Q: Which surface of the target, a toxin from Cnuibacter physcomitrellae, does this nanobody cover?

Target: MGRTYWVQSAAKHGVAREDVMHVVDRPELVIRDFDPPRPPSTGRVDLYVGHTADGTLLEVLLDVDAVAERVTVFHAMPLRRSIAERAIRMARERQ

Starting binder: DVQLQASGGGSVQAGGSLRLSCVASQNLSIFSVMGWYRQVPGSQRERVALILLGVTLLAGSVEGRFTISRDNAKNSIYLQMNNLKPEDSAVYYCRASDSRDYWGQGTQVTVSS

The predicted pose of the binder on its target:
Amino acid sequence: MGRTYWVQSAAKHGVAREDVMHVVDRPELVIRDFDPPRPPSTGRVDLYVGHTADGTLLEVLLDVDAVAERVTVFHAMPLRRSIAERAIRMARERQ
Amino acid sequence: DVQLQASGGGSVQAGGSLRLSCVASQNLSIFSVMGWYRQVPGSQRERVALILLGVTLLAGSVEGRFTISRDNAKNSIYLQMNNLKPEDSAVYYCRASDSRDYWGQGTQVTVSS
Repeated sequence: MGRTYWVQSAAKHGVAREDVMHVVDRPELVIRDFDPPRPPSTGRVDLYVGHTADGTLLEVLLDVDAVAERVTVFHAMPLRRSIAERAIRMARERQ
Repeated sequence: DVQLQASGGGSVQAGGSLRLSCVASQNLSIFSVMGWYRQVPGSQRERVALILLGVTLLAGSVEGRFTISRDNAKNSIYLQMNNLKPEDSAVYYCRASDSRDYWGQGTQVTVSS
């Protein structure tokens, strides 16, 4: 049983939780260790990029605590070009 | 409803080149995700190239040899394949996506040593 937590900032841009889960389940691109941990959390910050069921392309940031088997969604919004460019650069460098 | 028509496959000797084309029935600007995938019988379809909001990523195994591009005036995306190797032999599928996935019918690429 996975534990998914949601902080209030994840709803800031009006993205529904079911839309975020659709993206996480069917990502177009996943970049692990996208950002450094966000104190006080020590979790890995991962980026998920994908479509909602209605076709909106989202960027979703997850705080991943692998030891606690816990994932926290703290950011979700329509994908920005700058984030796509950074994600693609990181994916290319890590291949 | 969107239709994708893939073409340009064929047989070529190792070291050769091919250019695949994929023509869409609608303006490409409606798609935020486009790409090329390939499949060998008995394996899962693998991504070869991705265009995400106009930013491109090639799979590591083809980087430096393949190039993806698009021509909006012709509603087409292309895969230029240079320095082909036998392991590149596969059926190649183009993809475009918004809320739905659209796939081309596939075009066979066969590279002989």

A: It covers a strand face bearing the target's Glu28, Val49, His51 and Leu57, and the neighbouring helix from Arg81 to Arg92. The binder's CDR2 makes most of the contacts. Numbering is sequential along each chain, not by an antibody scheme. All structures and binding effects here are computed, not measured.

Q: Does Leu52Gln+Leu53Gly+Val55Phe+Leu57Phe in the binder strengthen or weaken the predicted complex?

A: It weakens it greatly, and no reliable pose emerges. The original residues pack against a hydrophobic stretch including the target's Val49, Leu57, Leu79 and Ile88. Disturbing that cover is a likely cause, though no single edit can be blamed.

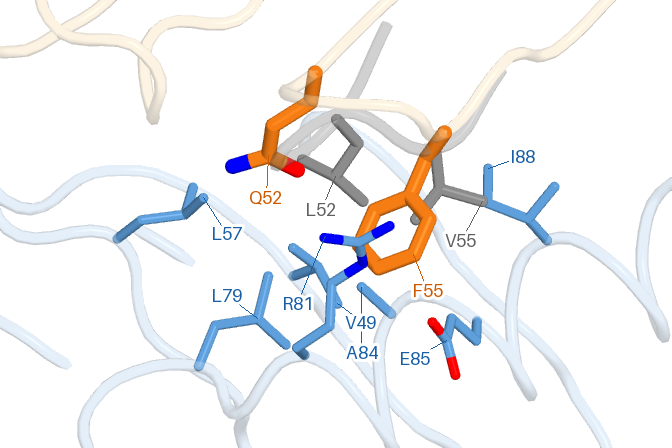
Val55Phe and Leu52Gln overlaid on the incumbent's pose near target Val49, Leu57 and Ile88, with old side chains gray, new ones orange and target residues blue. Dashes in these pictures mark polar contacts in a single prediction; some don't hold up in repeat predictions, and the text doesn't count them.

Q: Does Leu52Gln+Leu53Phe+Gly54Leu+Leu57Phe weaken predicted binding?

A: Yes, severely, leaving the pose uncertain. The binder's Gly54, which only grazes the target's Arg81, gains bulk, while Leu52 again turns polar over a greasy patch. Either might contribute.

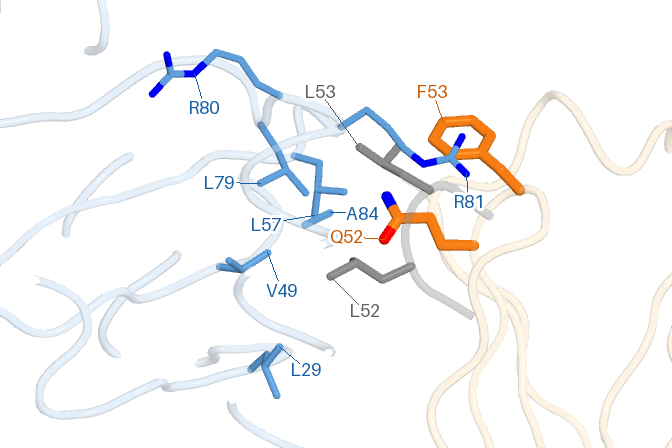
Leu53Phe and Leu52Gln overlaid on the incumbent's pose near target Val49, Leu79 and Arg81.

Q: Is Val55Ser predicted to bind more tightly or more loosely than the incumbent?

A: More tightly, so it becomes the incumbent. Valine packs on the target's Arg81, Glu85 and Ile88; serine keeps only Ile88. The binder's Leu52 gains packing on that isoleucine, and Leu53 on the target's Ala84, suggesting that a smaller side chain lets the loop settle against the helix.

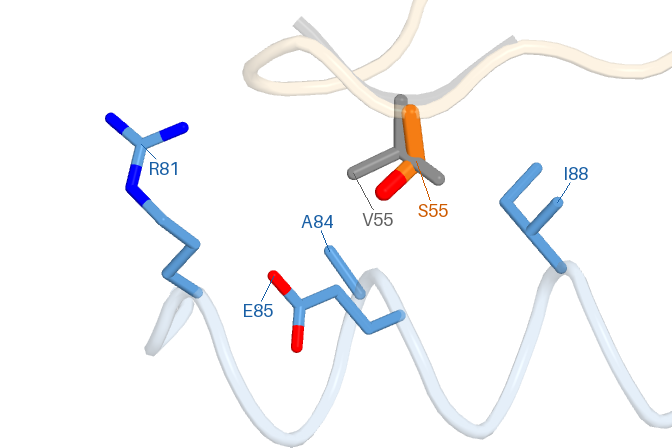
Val55Ser beside target Arg81, Glu85 and Ile88.

Q: Would Leu50Trp+Leu53Ile+Leu57Val+Leu58Thr be worth keeping?

A: No, predicted binding falls sharply, with no dependable pose. The binder's Leu50 merely brushes the target's Ile88, while its Leu57 packs on Ile88, Ala91 and Arg92. Tryptophan may crowd the helix, or valine may fall short of it.

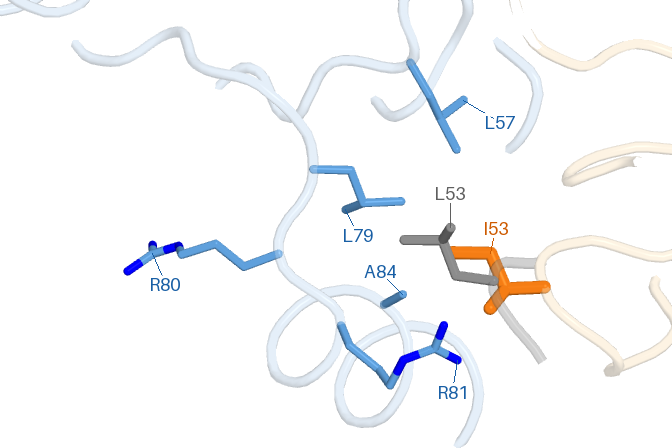
Leu53Ile near target Leu57, Leu79 and Arg81.

Q: Does Leu52Val+Thr56Asn+Leu57Met+Ser97Gly strengthen or weaken the modelled complex?

A: It weakens it greatly, and the pose is unresolved. Both leucines give way to other hydrophobic residues, so shape may matter as well as greasiness. However, the binder's Thr56, whose backbone hydrogen-bonds to the target's Arg92, changes too, as does Ser97.

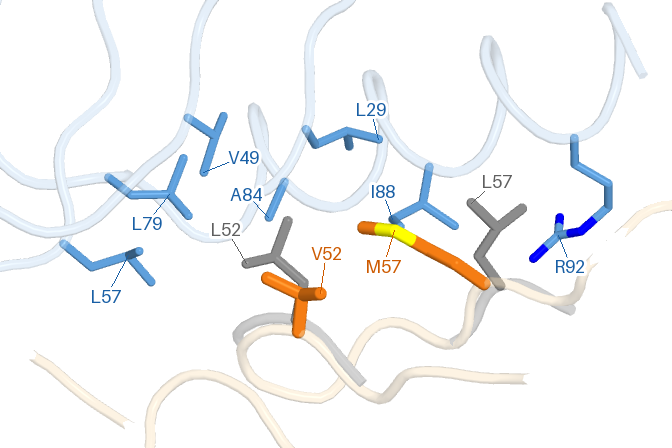
Leu52Val and Leu57Met overlaid on the incumbent's pose near target Val49, Leu79 and Ile88.

Q: Does Leu53Asp+Ser97Asn+Asp98Asn+Ser99Gly weaken predicted binding?

A: No, it strengthens it, and all four edits carry forward. The binder's Asn97 hydrogen-bonds to and packs on the target's His51, which serine hardly reached. Positions 53, 98 and 99 trade firm contacts for glancing ones, though Asp53 puts a negative charge near the target's Arg81. The credit cannot be divided.

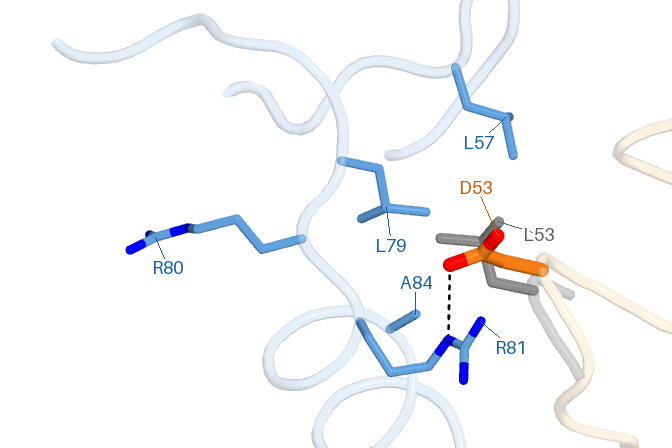
Leu53Asp near target Leu57, Leu79 and Arg81.

Q: Is Ser32Tyr expected to bind more tightly or more loosely?

A: Far more loosely. Both serine and tyrosine at this CDR1 position pack on the target's Leu57, so the contacts do not explain the drop. The ring may be too large.

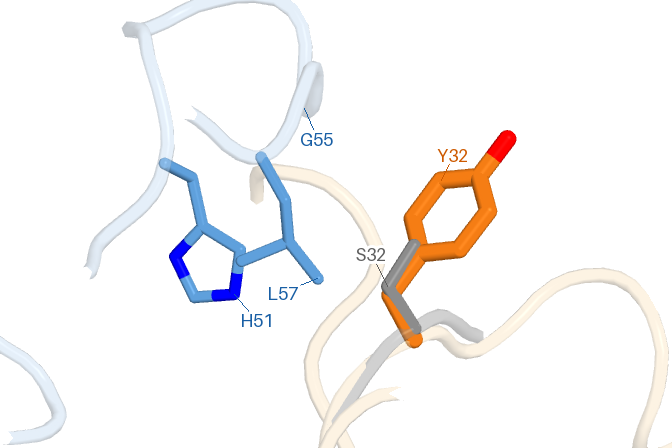
Ser32Tyr beside target His51, Gly55 and Leu57.

Q: Would Val33Ile be worth adopting?

A: No, predicted binding declines. Isoleucine meets the same target residues as valine: Glu28, His51 and Leu57. The extra carbon finds no new partner, perhaps because valine already fills the space.

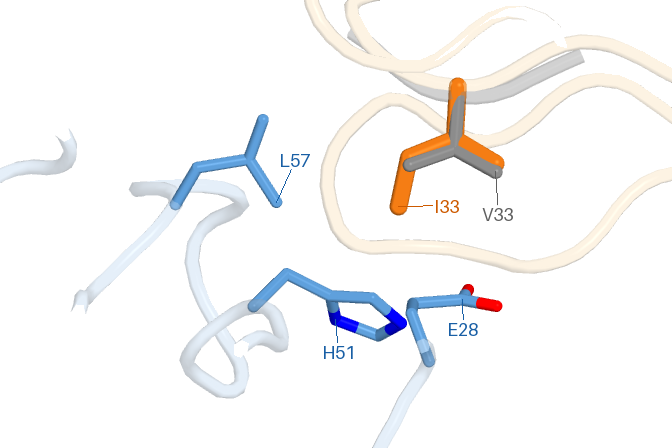
Val33Ile against target Glu28, His51 and Leu57.

Q: Does Ser32Ile+Ser55Asn+Leu57Phe strengthen or weaken the computed complex?

A: It weakens it greatly, yielding no trustworthy pose. All three side chains grow where the binder already meets the target's Leu57 or Ile88, so crowding is plausible.

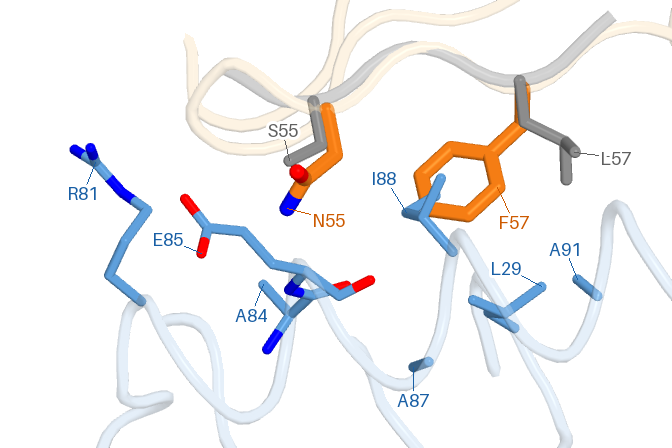
Leu57Phe and Ser55Asn overlaid on the incumbent's pose near target Glu85, Ile88 and Ala91.

Q: Does Asp53Met weaken predicted binding?

A: No, it looks about the same, and Asp53 stays. Methionine packs on the target's Leu57, Leu79, Arg81 and Ala84, which aspartate only skims. But the binder's Glu63 loses its salt bridge to the target's Arg92, so gains and losses may cancel.

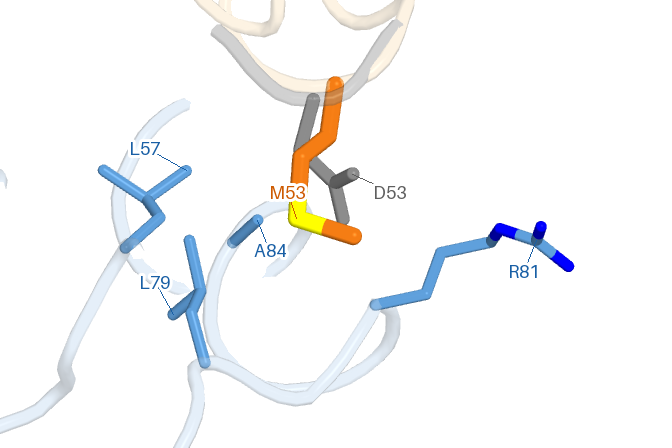
Asp53Met among target Leu57, Leu79, Arg81 and Ala84.

Q: Is Leu57Gln predicted to bind more tightly or more loosely?

A: Far more loosely. Glutamine keeps the target's Ile88 but loses Ala91 and Arg92, and the binder's Thr56 loses its backbone hydrogen bond to that arginine. This lone edit suggests that a polar amide cannot replace leucine against the helix's nonpolar face.

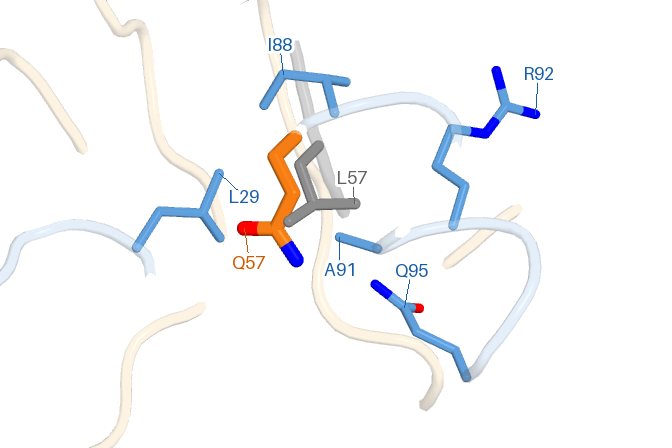
Leu57Gln near target Ile88, Ala91 and Arg92.

Q: Would Leu52Gly+Ser55His+Leu57Met be worth keeping?

A: No, predicted binding drops steeply, and the placement is uncertain. All three positions pack on the target's Ile88 in the incumbent. Glycine also removes the side chain covering the target's Val49 and Leu57, possibly leaving a cavity.

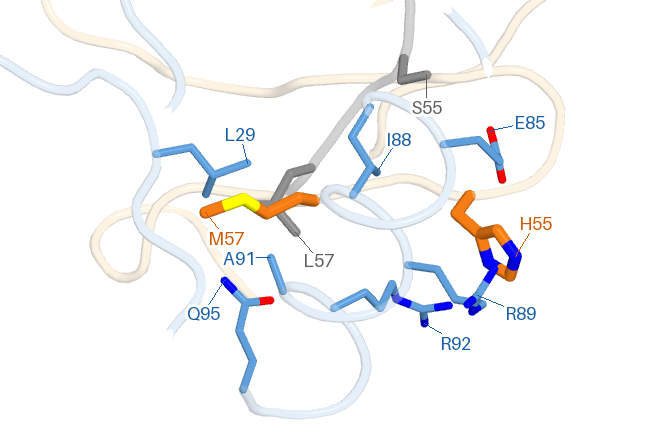
Leu57Met and Ser55His near target Glu85, Ile88 and Arg92.

Q: Does Leu52Gln+Asp53Gly+Arg95Asp+Gly99Lys strengthen or weaken the modelled complex?

A: It weakens it greatly, with no convincing pose. The binder's Arg95 forms a salt bridge with the target's Glu28, which aspartate would be expected to repel. Losing Leu52 may hurt as well.

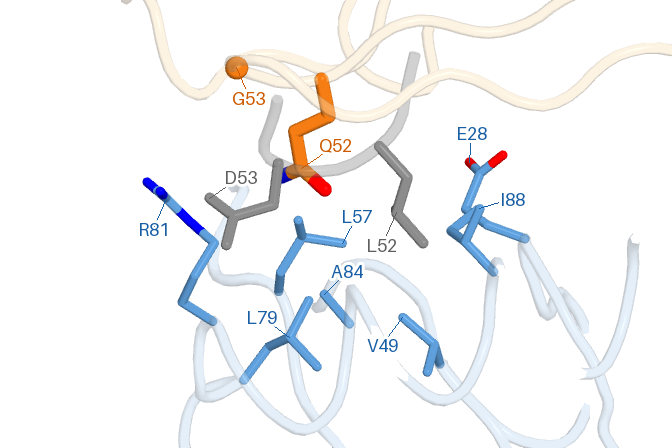
Leu52Gln and Asp53Gly overlaid on the incumbent's pose near target Val49, Leu57 and Arg81.

Q: Does Ser32Asp+Ser55Tyr+Leu57Lys weaken predicted binding?

A: Yes, severely, despite new contacts. Aspartate hydrogen-bonds to the target's His51, tyrosine adds Ala84 and Glu85, and lysine hydrogen-bonds to Gln95. Yet the target's Arg92 loses both its packing with binder position 57 and its salt bridge with the binder's Glu63, which may outweigh them.

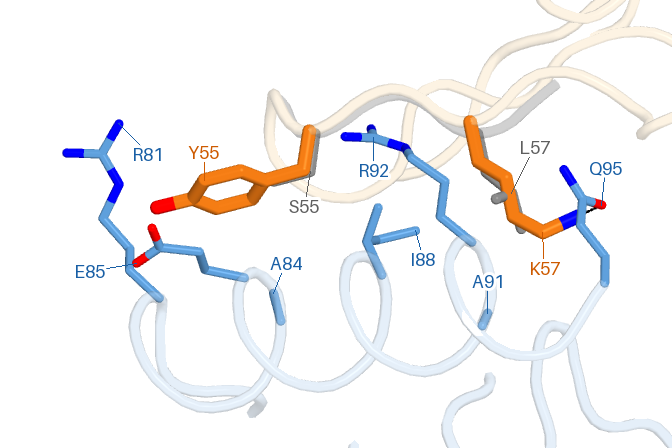
Leu57Lys and Ser55Tyr along target Glu85, Ile88, Arg92 and Gln95.

Q: Is Leu28Ile+Ile30Gly+Asp101Glu expected to bind more tightly or more loosely?

A: More tightly, making it the incumbent. None of these positions touches the target steadily, before or after. The binder's Asn97 switches its hydrogen bond from the target's His51 to Glu28. An indirect effect on loop shape is possible, but the contacts leave the cause open.

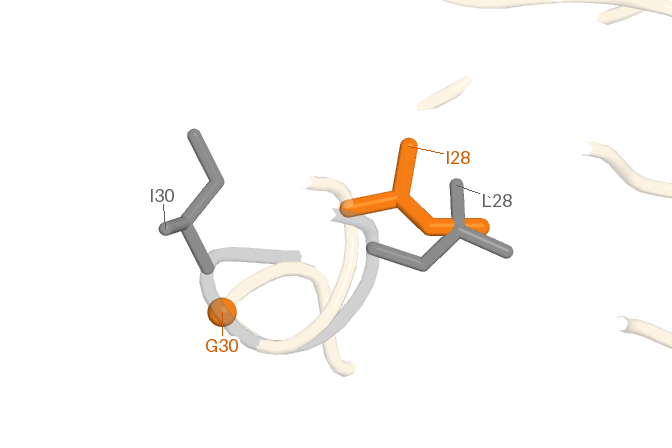
Leu28Ile and Ile30Gly, with no target residue close enough to draw.

Q: Would Ser32Asp+Arg95Asn+Gly99Tyr be worth adopting?

A: No, predicted binding falls sharply. Aspartate packs on the target's Leu57 and tyrosine on its Asp54, but asparagine gives up the salt bridge to its Glu28. That lost charge pair is a likely contributor.

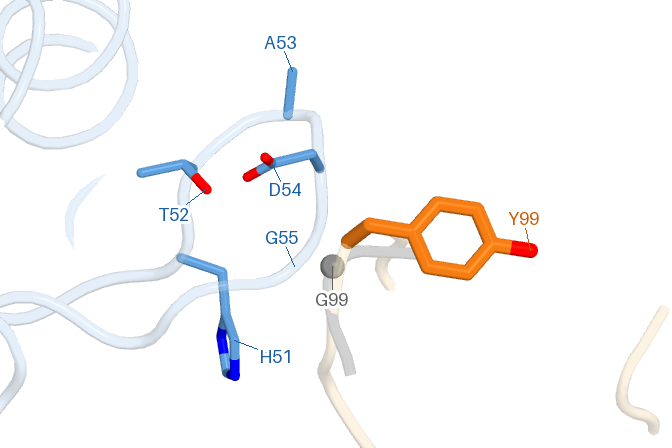
Gly99Tyr beside target His51, Ala53 and Asp54.

Q: Does Gly99Tyr alone strengthen or weaken the predicted complex?

A: It weakens it, though less than the previous combination, implying that the other edits there add harm. Like glycine, tyrosine only skims the target's loop around Ala53. Meanwhile the binder's Leu52 loses packing on the target's Leu57, and its Asp53 on Leu79.

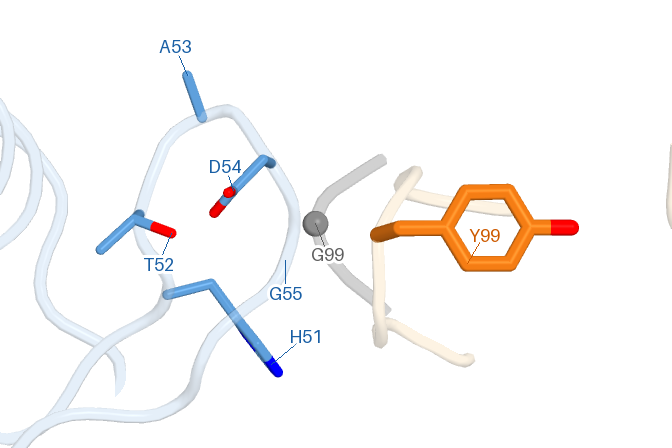
Gly99Tyr near target Ala53, Asp54 and Gly55.

Q: Which design is best overall?

A: The one carrying Leu28Ile+Ile30Gly+Leu53Asp+Val55Ser+Ser97Asn+Asp98Asn+Ser99Gly+Asp101Glu. It is predicted to bind far better than the start, with a confidently modelled interface.

Final binder: DVQLQASGGGSVQAGGSLRLSCVASQNISGFSVMGWYRQVPGSQRERVALILDGSTLLAGSVEGRFTISRDNAKNSIYLQMNNLKPEDSAVYYCRANNGREYWGQGTQVTVSS

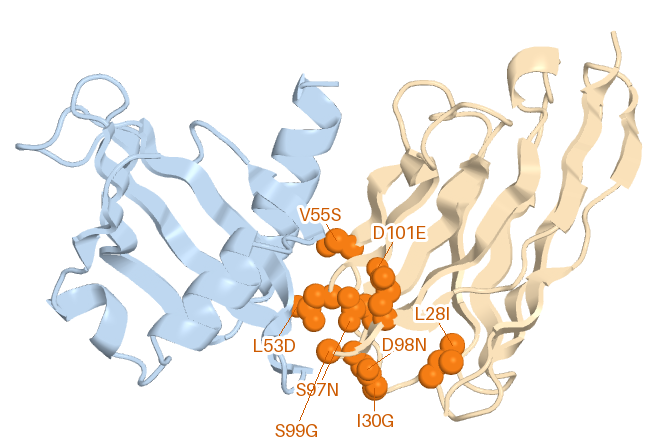
The whole final complex, with the target pale blue, the binder pale orange and side chains that differ from the start as orange spheres.

Q: What does this target want from a binder?

A: The predictions favor a closely fitted hydrophobic centre: the binder's Leu57 on the target's Ile88, Ala91 and Arg92; its Val33 on the target's Glu28, His51 and Leu57; and its Leu52 on the target's Val49, Leu57 and Ile88, although Leu52 is never changed alone.

Around that centre they favor complementary charges, with the binder's Arg95, Glu63 and Asp53 forming salt bridges to the target's Glu28, Arg92 and Arg81 respectively in the final model. Methionine serves about as well at 53. The binder's Asn97 adds a hydrogen bond to the target's Glu28.

Finally, they favor small side chains at binder positions 32, 55 and 99. They argue against tyrosine at 32 or 99, extra bulk at 33, polar residues at 57, and combinations that replace Leu52 or Arg95.